# A minibinder against a GIY-YIG nuclease family protein

The target is a GIY-YIG nuclease family protein from Nonomuraea.

Target sequence: MTIASTTLTPGVYKLDGRLYAVKNSRRYTGKQDIKRLEVRRGKLYRRMVSPTVIERLAPELHITLEDAVAFGEQHHFCCMCGRALRAEASIAKAIGPVCEKRIKEATGQ

Starting binder: HRSRKYYKKLGLVLEMEKDKNDTIYIDLYKKKGDKKEPLSEKLFKKYYKHQDKVIDKVEDDDLKEYEKYFDEFVKELQ

Folding the sequences together gives this model.
């Protein structure tokens, strides 16, 4: 199930070494769409998430800047927005300024 | 590009989308009327294992090829 009633700050969460993207649903007001992020063969996938994982997500699990930068360095995608990091300057930064600001606001960093 | 396929006998909907960032969304859910319902834990586990294999087999993210593999999955459930 990818729709939940929990009220999490939209963003990316880390649980058991896996990343989960949380977005507010455009179709269902007050609901959130939650997907697991996976990178395979240079492509970013957003896969469905089991209800047991959804119940375990909590605000303190929001991705840190360090982990988001590591994701970008390893996979060449911004984990927050899903953009591919193709230009050399973008790859070196590993995360864009808008997404960096979102993480700092969500985590207090 | 977007693909949506409804398996009426089972009440299942397969949705796939490739957005402008080439991010691939794959979702399988149960539908009752207008409501989107979760899969049973057993069906979720079966689907998740099947999806793992499909992702590794499809080249160039051809959504029609993804549909073919999910047709096979649905057939095995019946």

All structures and changes in binding described here are computed, and none is measured.

## The binder's third strand and nearby strands

Leu28Ala, in the binder's third strand, is predicted to improve binding greatly. Leucine packs against target Met48; alanine keeps that contact and adds a backbone hydrogen bond to target Met1. Binder Ile26 also gains a backbone bond to Met48, although Asp61 loses its hold on target Lys43 and Tyr45. The smaller side chain probably lets the backbones draw closer. This variant becomes the best design so far.

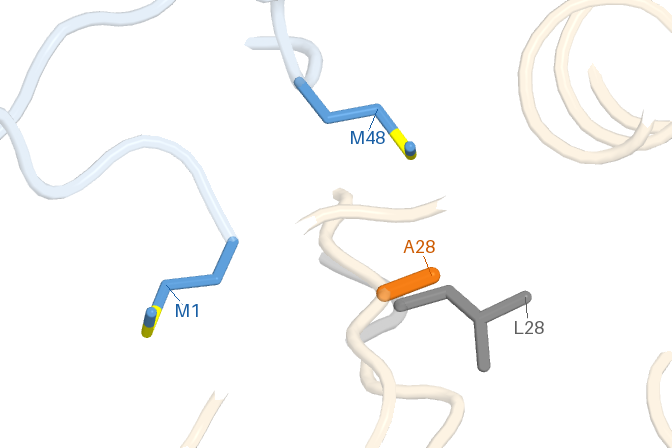
Leu28Ala beside target Met1 and Met48, with the old side chain gray, the new one orange and target residues blue. Each close-up shows one of several predicted models, with close polar atoms joined by dashes; only those that persist from model to model count as bonds in the text.

Together, Ile26Trp and Ala28Phe badly hurt predicted binding. Position 26 loses its packing on target Tyr45 and its backbone bond to Met48, while position 28 loses its bond to Met1. The rings may crowd the strand, but their separate effects are unknown.

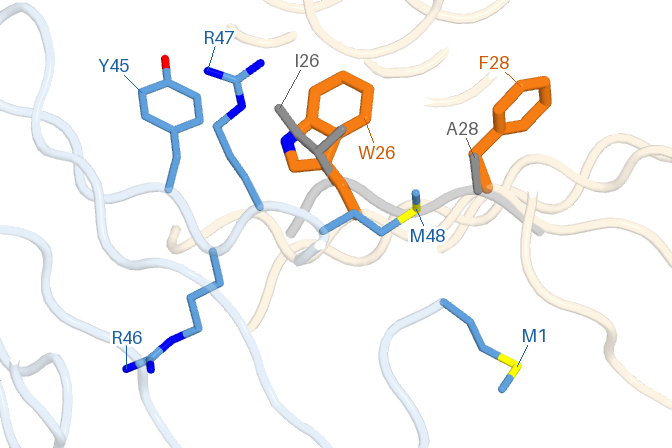
Ile26Trp and Ala28Phe with target Met1, Tyr45, Arg46, Arg47 and Met48.

Ala28Met is computed to reduce affinity sharply. Methionine only grazes target Met1 and Met48, and the backbone bonds from positions 28 and 26 to those residues disappear. Even a flexible side chain seems too bulky here.

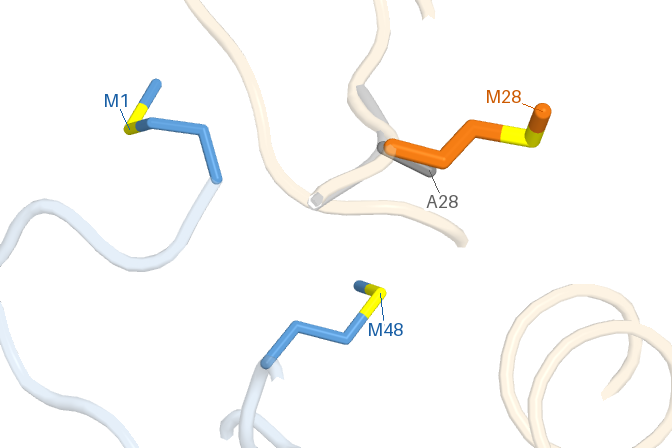
Ala28Met with target Met1 and Met48.

With Glu37Tyr, in the fourth strand, predicted binding is essentially preserved. Either side chain merely brushes target Met1, which may explain the indifference. The swap is not kept.

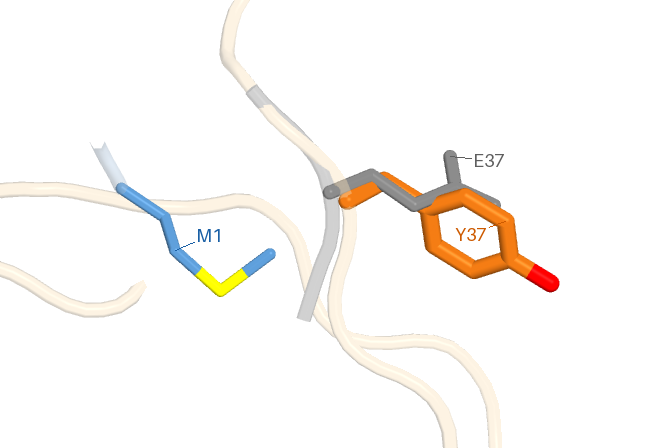
Glu37Tyr near target Met1.

The Ile24Glu variant is predicted to be a much poorer binder. Isoleucine packs against target Lys43 and Tyr45 while its backbone pairs with Leu44 and Arg46. The variant cannot be placed on the target reliably, so its contacts are unknown.

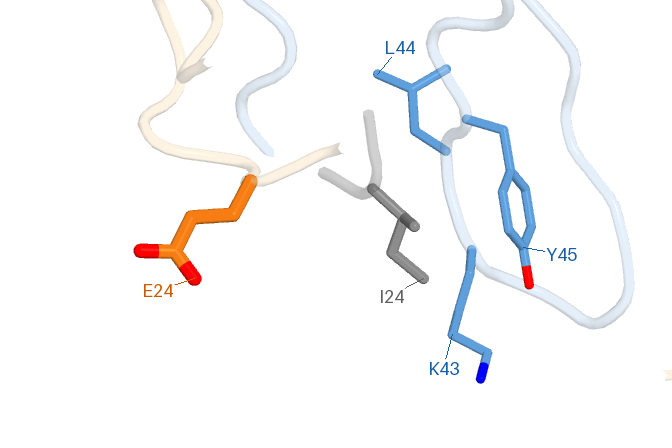
Ile24Glu laid onto the earlier design's pose, with target Lys43, Leu44 and Tyr45.

Lys18Ile, in the second strand, appears to improve binding in the model. Neither residue touches the target steadily. Elsewhere, binder Asp27 gains a hydrogen bond to target Thr2 and binder Leu39 leaves target Met48. These shifts do not clearly explain the gain, though isoleucine's preference for strands may steady the fold. The swap joins Ala28 in the best design so far.

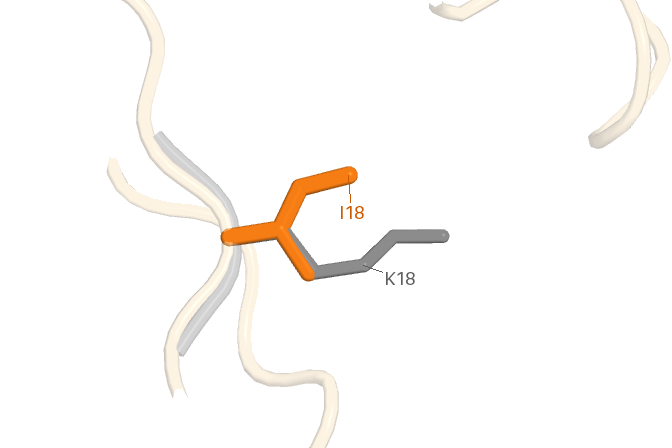
Lys18Ile, with no target residue close enough to draw.

The Ala28Val change severely hurts predicted binding. Valine still packs against target Met48, but the backbone bond to Met1 goes, as does binder Ile26's packing on target Tyr45. Even a small branched side chain seems to exceed the available room.

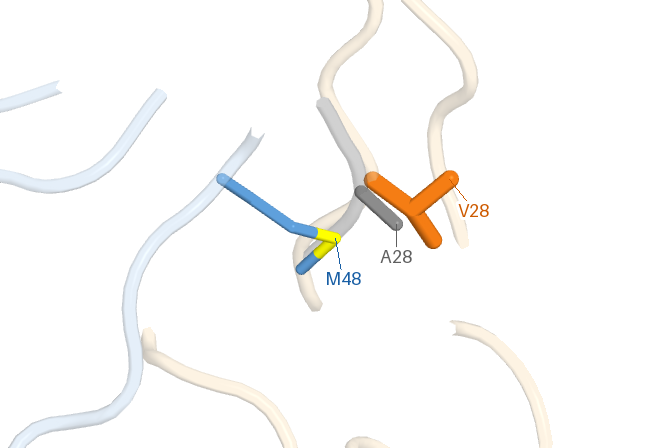
Ala28Val with target Met48.

Ile26Glu is expected to lower affinity. Glutamate forms a salt bridge with target Arg47 and a hydrogen bond to the Met48 backbone, but gives up isoleucine's packing on Tyr45 and its backbone pairing with Met48. Neighbouring binder Asp27 loses contacts too. A new charge pair apparently cannot make up for a well-seated strand.

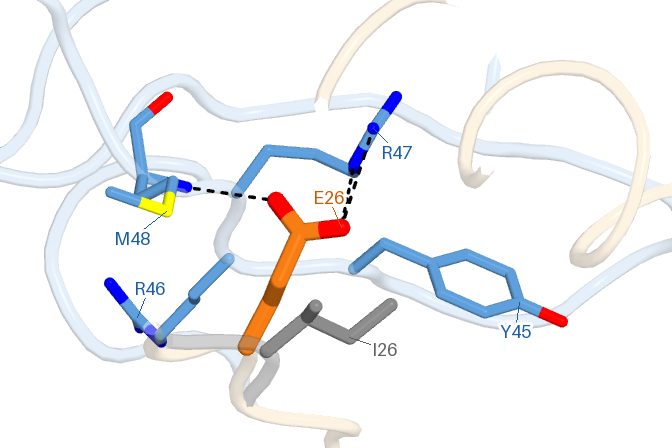
Ile26Glu with target Tyr45, Arg46, Arg47 and Met48.

With Ile24Glu, now on the design carrying Ile18, predicted binding is again greatly diminished. This time the contacts can be read: glutamate forms a salt bridge with target Lys43 and still touches Tyr45, but the backbone bond to Leu44 is lost. Desolvating a carboxylate beside the aromatic ring may cost more than the bridge returns.

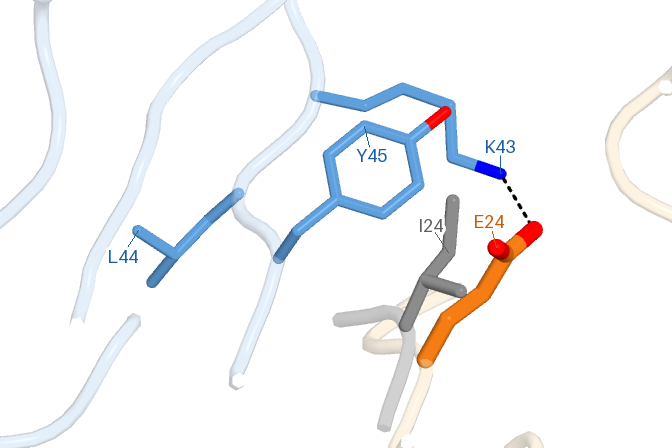
Ile24Glu with target Lys43, Leu44 and Tyr45.

## Charged positions on the helices and third strand

The Asp56Glu variant, altered in the first helix, is predicted to be a weaker binder. The backbone hydrogen bond with target Arg41 survives, but the salt bridge to Arg40 does not. Since the charge is unchanged, the extra methylene probably misplaces the carboxylate.

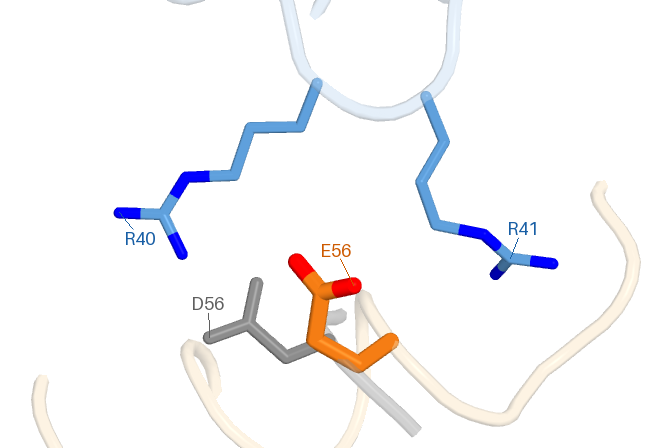
Asp56Glu with target Arg40 and Arg41.

Asp52Glu with Asp56Trp appears to impair binding in the model. Glu52 keeps aspartate's salt bridges to target Arg40 and Arg47, and remains near the like-charged Glu38. Trp56 packs against target Arg41 but cannot form a salt bridge with Arg40. That loss echoes the previous variant, although neither swap is isolated here.

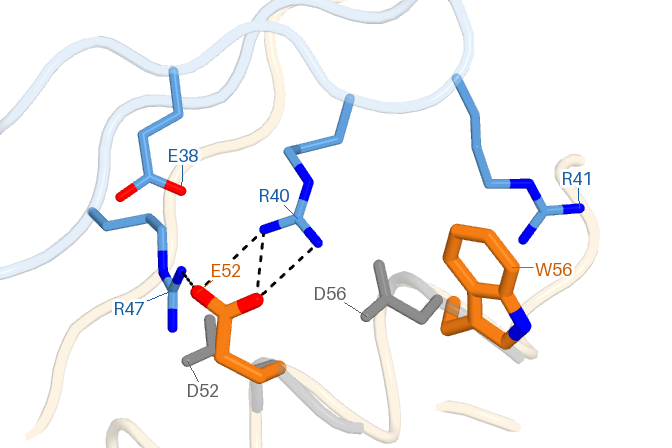
Asp52Glu and Asp56Trp with target Glu38, Arg40, Arg41 and Arg47.

The Asp22Glu change, at the start of the third strand, hurts predicted binding. Both residues have only marginal contact with target Leu44, and the contacts offer no explanation for the drop.

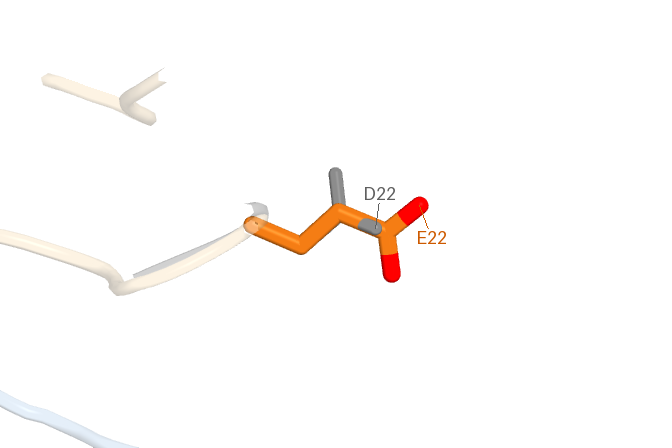
Asp22Glu, with no target residue close enough to draw.

Asp27Ile with Lys57Gly is computed to reduce affinity. Isoleucine still packs against target Lys35 but lacks aspartate's salt bridge to it and hydrogen bond to Thr2. Position 57 hardly reaches target Arg41 before or after, though glycine could loosen the binder's helix. Either swap may be responsible.

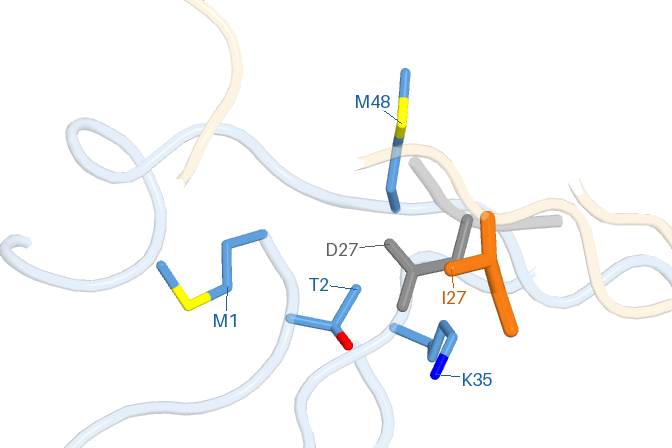
Asp27Ile with target Met1, Thr2, Lys35 and Met48.

With Ala28Phe and Asp60Gly, predicted binding is greatly diminished. Phenylalanine loses alanine's backbone bond to target Met1, and binder Ile26 loses its backbone pairing with target Arg46 and Met48. Glycine, in the second helix, also removes a salt bridge to target Lys43. The disrupted strand fits crowding at position 28, but both swaps may contribute.

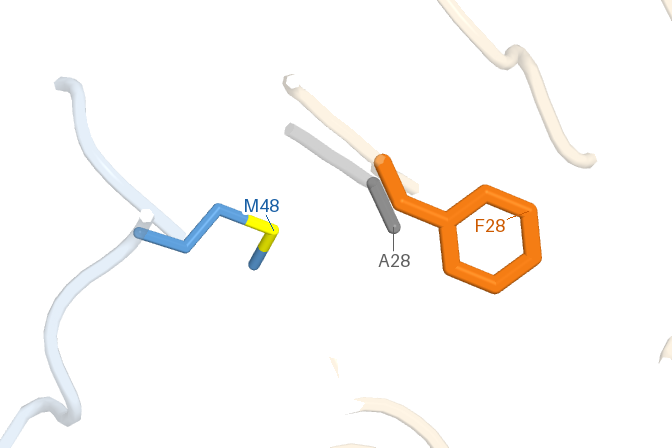
Ala28Phe with target Met48.

The Glu41Ser variant, altered in the first helix, is predicted to bind more weakly. Neither residue contacts the target steadily, so the cause is unclear. Serine's lower helix propensity is one possibility.

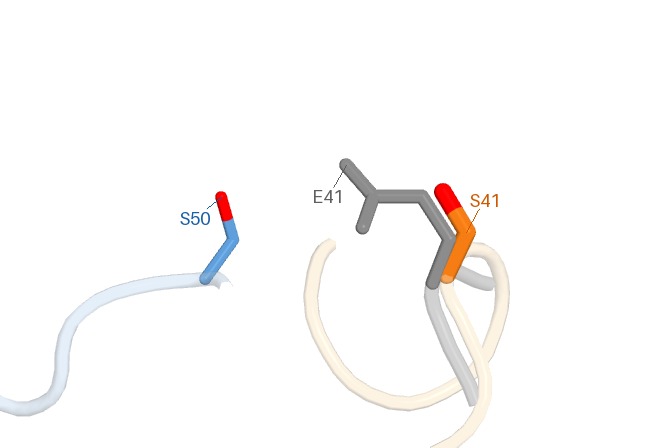
Glu41Ser near target Ser50.

## The ends of the third strand and the adjoining helices

Thr23Asn with Asp61Glu appears to improve binding in the model. Asparagine keeps threonine's packing on target Leu44 and Arg46, and adds hydrogen bonds to Arg46 and the backbone of Gly82, as suits an amide that can both donate and accept. Position 61 has no steady contact before or after. Asn23 is therefore the likelier contributor, though it is not tested alone. Both swaps enter the best design so far.

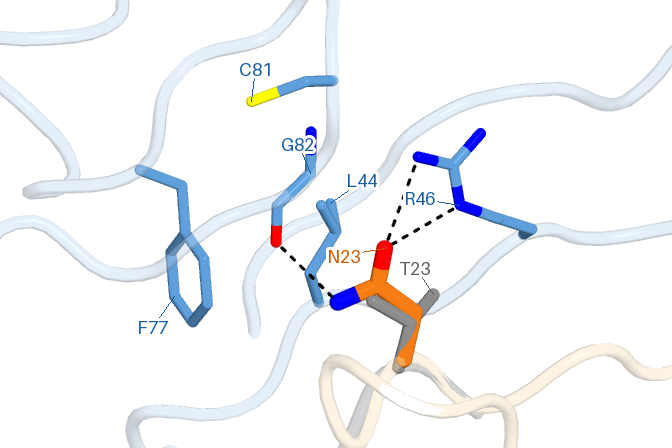
Thr23Asn with target Leu44, Arg46, Phe77, Cys81 and Gly82.

Together, Asp52Val and Asp56Glu badly hurt predicted binding. The original aspartates form salt bridges with target Arg40, and Asp52 also engages Arg47. No trustworthy pose emerges for the variant. Removing one charge while displacing the other plausibly undoes this anchor.

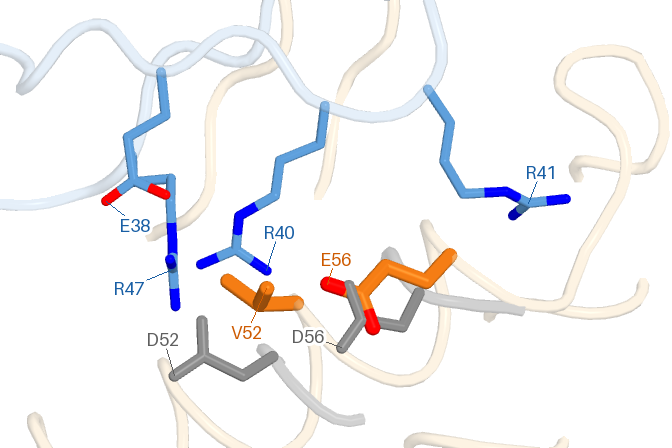
Asp52Val and Asp56Glu laid onto the earlier design's pose, with target Glu38, Arg40, Arg41 and Arg47.

Ile24Ala is computed to leave affinity about the same. Alanine gives up packing on target Lys43 but keeps the Tyr45 contact and the backbone bonds to Leu44 and Arg46, while binder Asp22 picks up Lys43. This suggests that glutamate's problem here is its charge more than the loss of isoleucine's bulk. Ile24 stays.

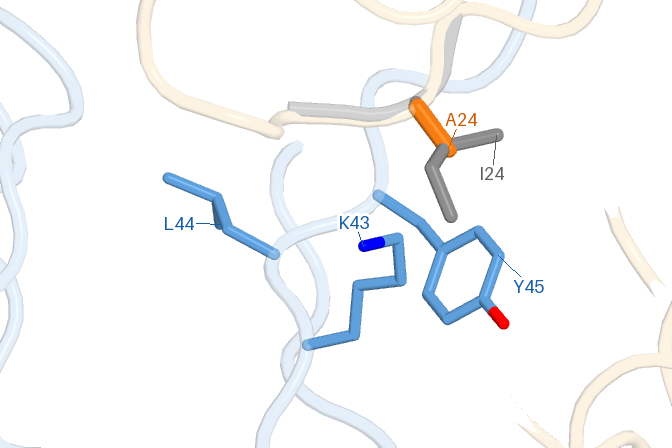
Ile24Ala with target Lys43, Leu44 and Tyr45.

With Asn23Thr and Ala28Leu, which restore the starting residues, predicted binding is greatly diminished. Threonine lacks the hydrogen bonds to target Arg46 and Gly82, leucine loses the backbone bond to target Met1, and binder Ile26 no longer pairs with target Arg46. This agrees with the earlier results at both positions without separating their effects.

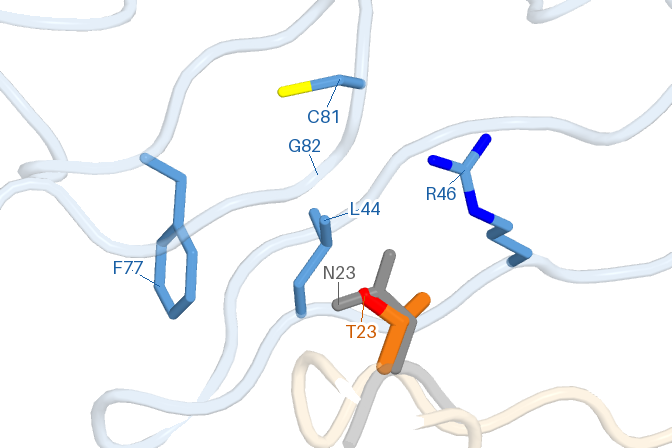
Asn23Thr with target Leu44, Arg46, Phe77, Cys81 and Gly82.

## The whole interface

The best design overall carries Lys18Ile, Thr23Asn, Leu28Ala and Asp61Glu. It is predicted to bind far better than the starting design, and its interface is modelled with confidence.

Final binder: HRSRKYYKKLGLVLEMEIDKNDNIYIDAYKKKGDKKEPLSEKLFKKYYKHQDKVIDKVEDEDLKEYEKYFDEFVKELQ

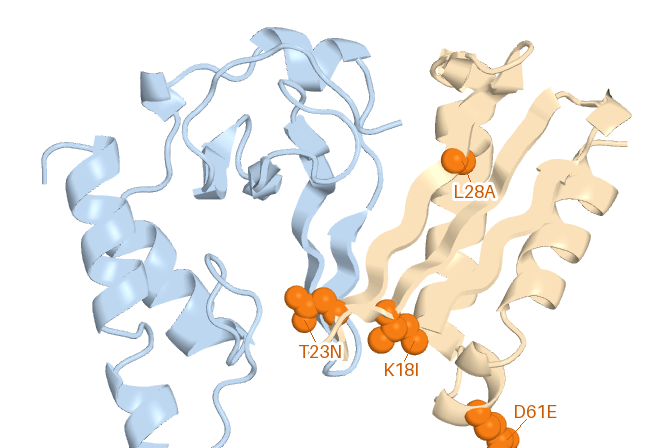
The final complex, with the target pale blue, the binder pale orange and side chains that differ from the start as orange spheres.

The predictions favor a binder strand whose backbone pairs with target Leu44, Arg46, Met48 and Met1. Alanine suits binder position 28, where every larger residue tried, alone or with another swap, goes with much weaker predicted binding. Position 26 does best with isoleucine against target Tyr45, and position 24 accepts isoleucine or alanine. Glutamate is disfavored at both, even when it finds a salt bridge. Asparagine at 23 appears useful for reaching target Arg46 and Gly82.

Around that strand, the predictions favor acidic side chains facing the target's basic ones: binder Asp52 with target Arg40 and Arg47, Asp56 with Arg40, and probably Asp27 with Lys35 and Asp60 with Lys43. Length matters at 56, where glutamate does not replace aspartate. Binder Phe44, Tyr47 and Tyr48 cover target Met48, and Ile55 rests on target Arg40, Tyr45 and Arg47, though none of these binder residues is varied. Above all, the predictions argue against bulk or charge that disturbs the backbone pairing.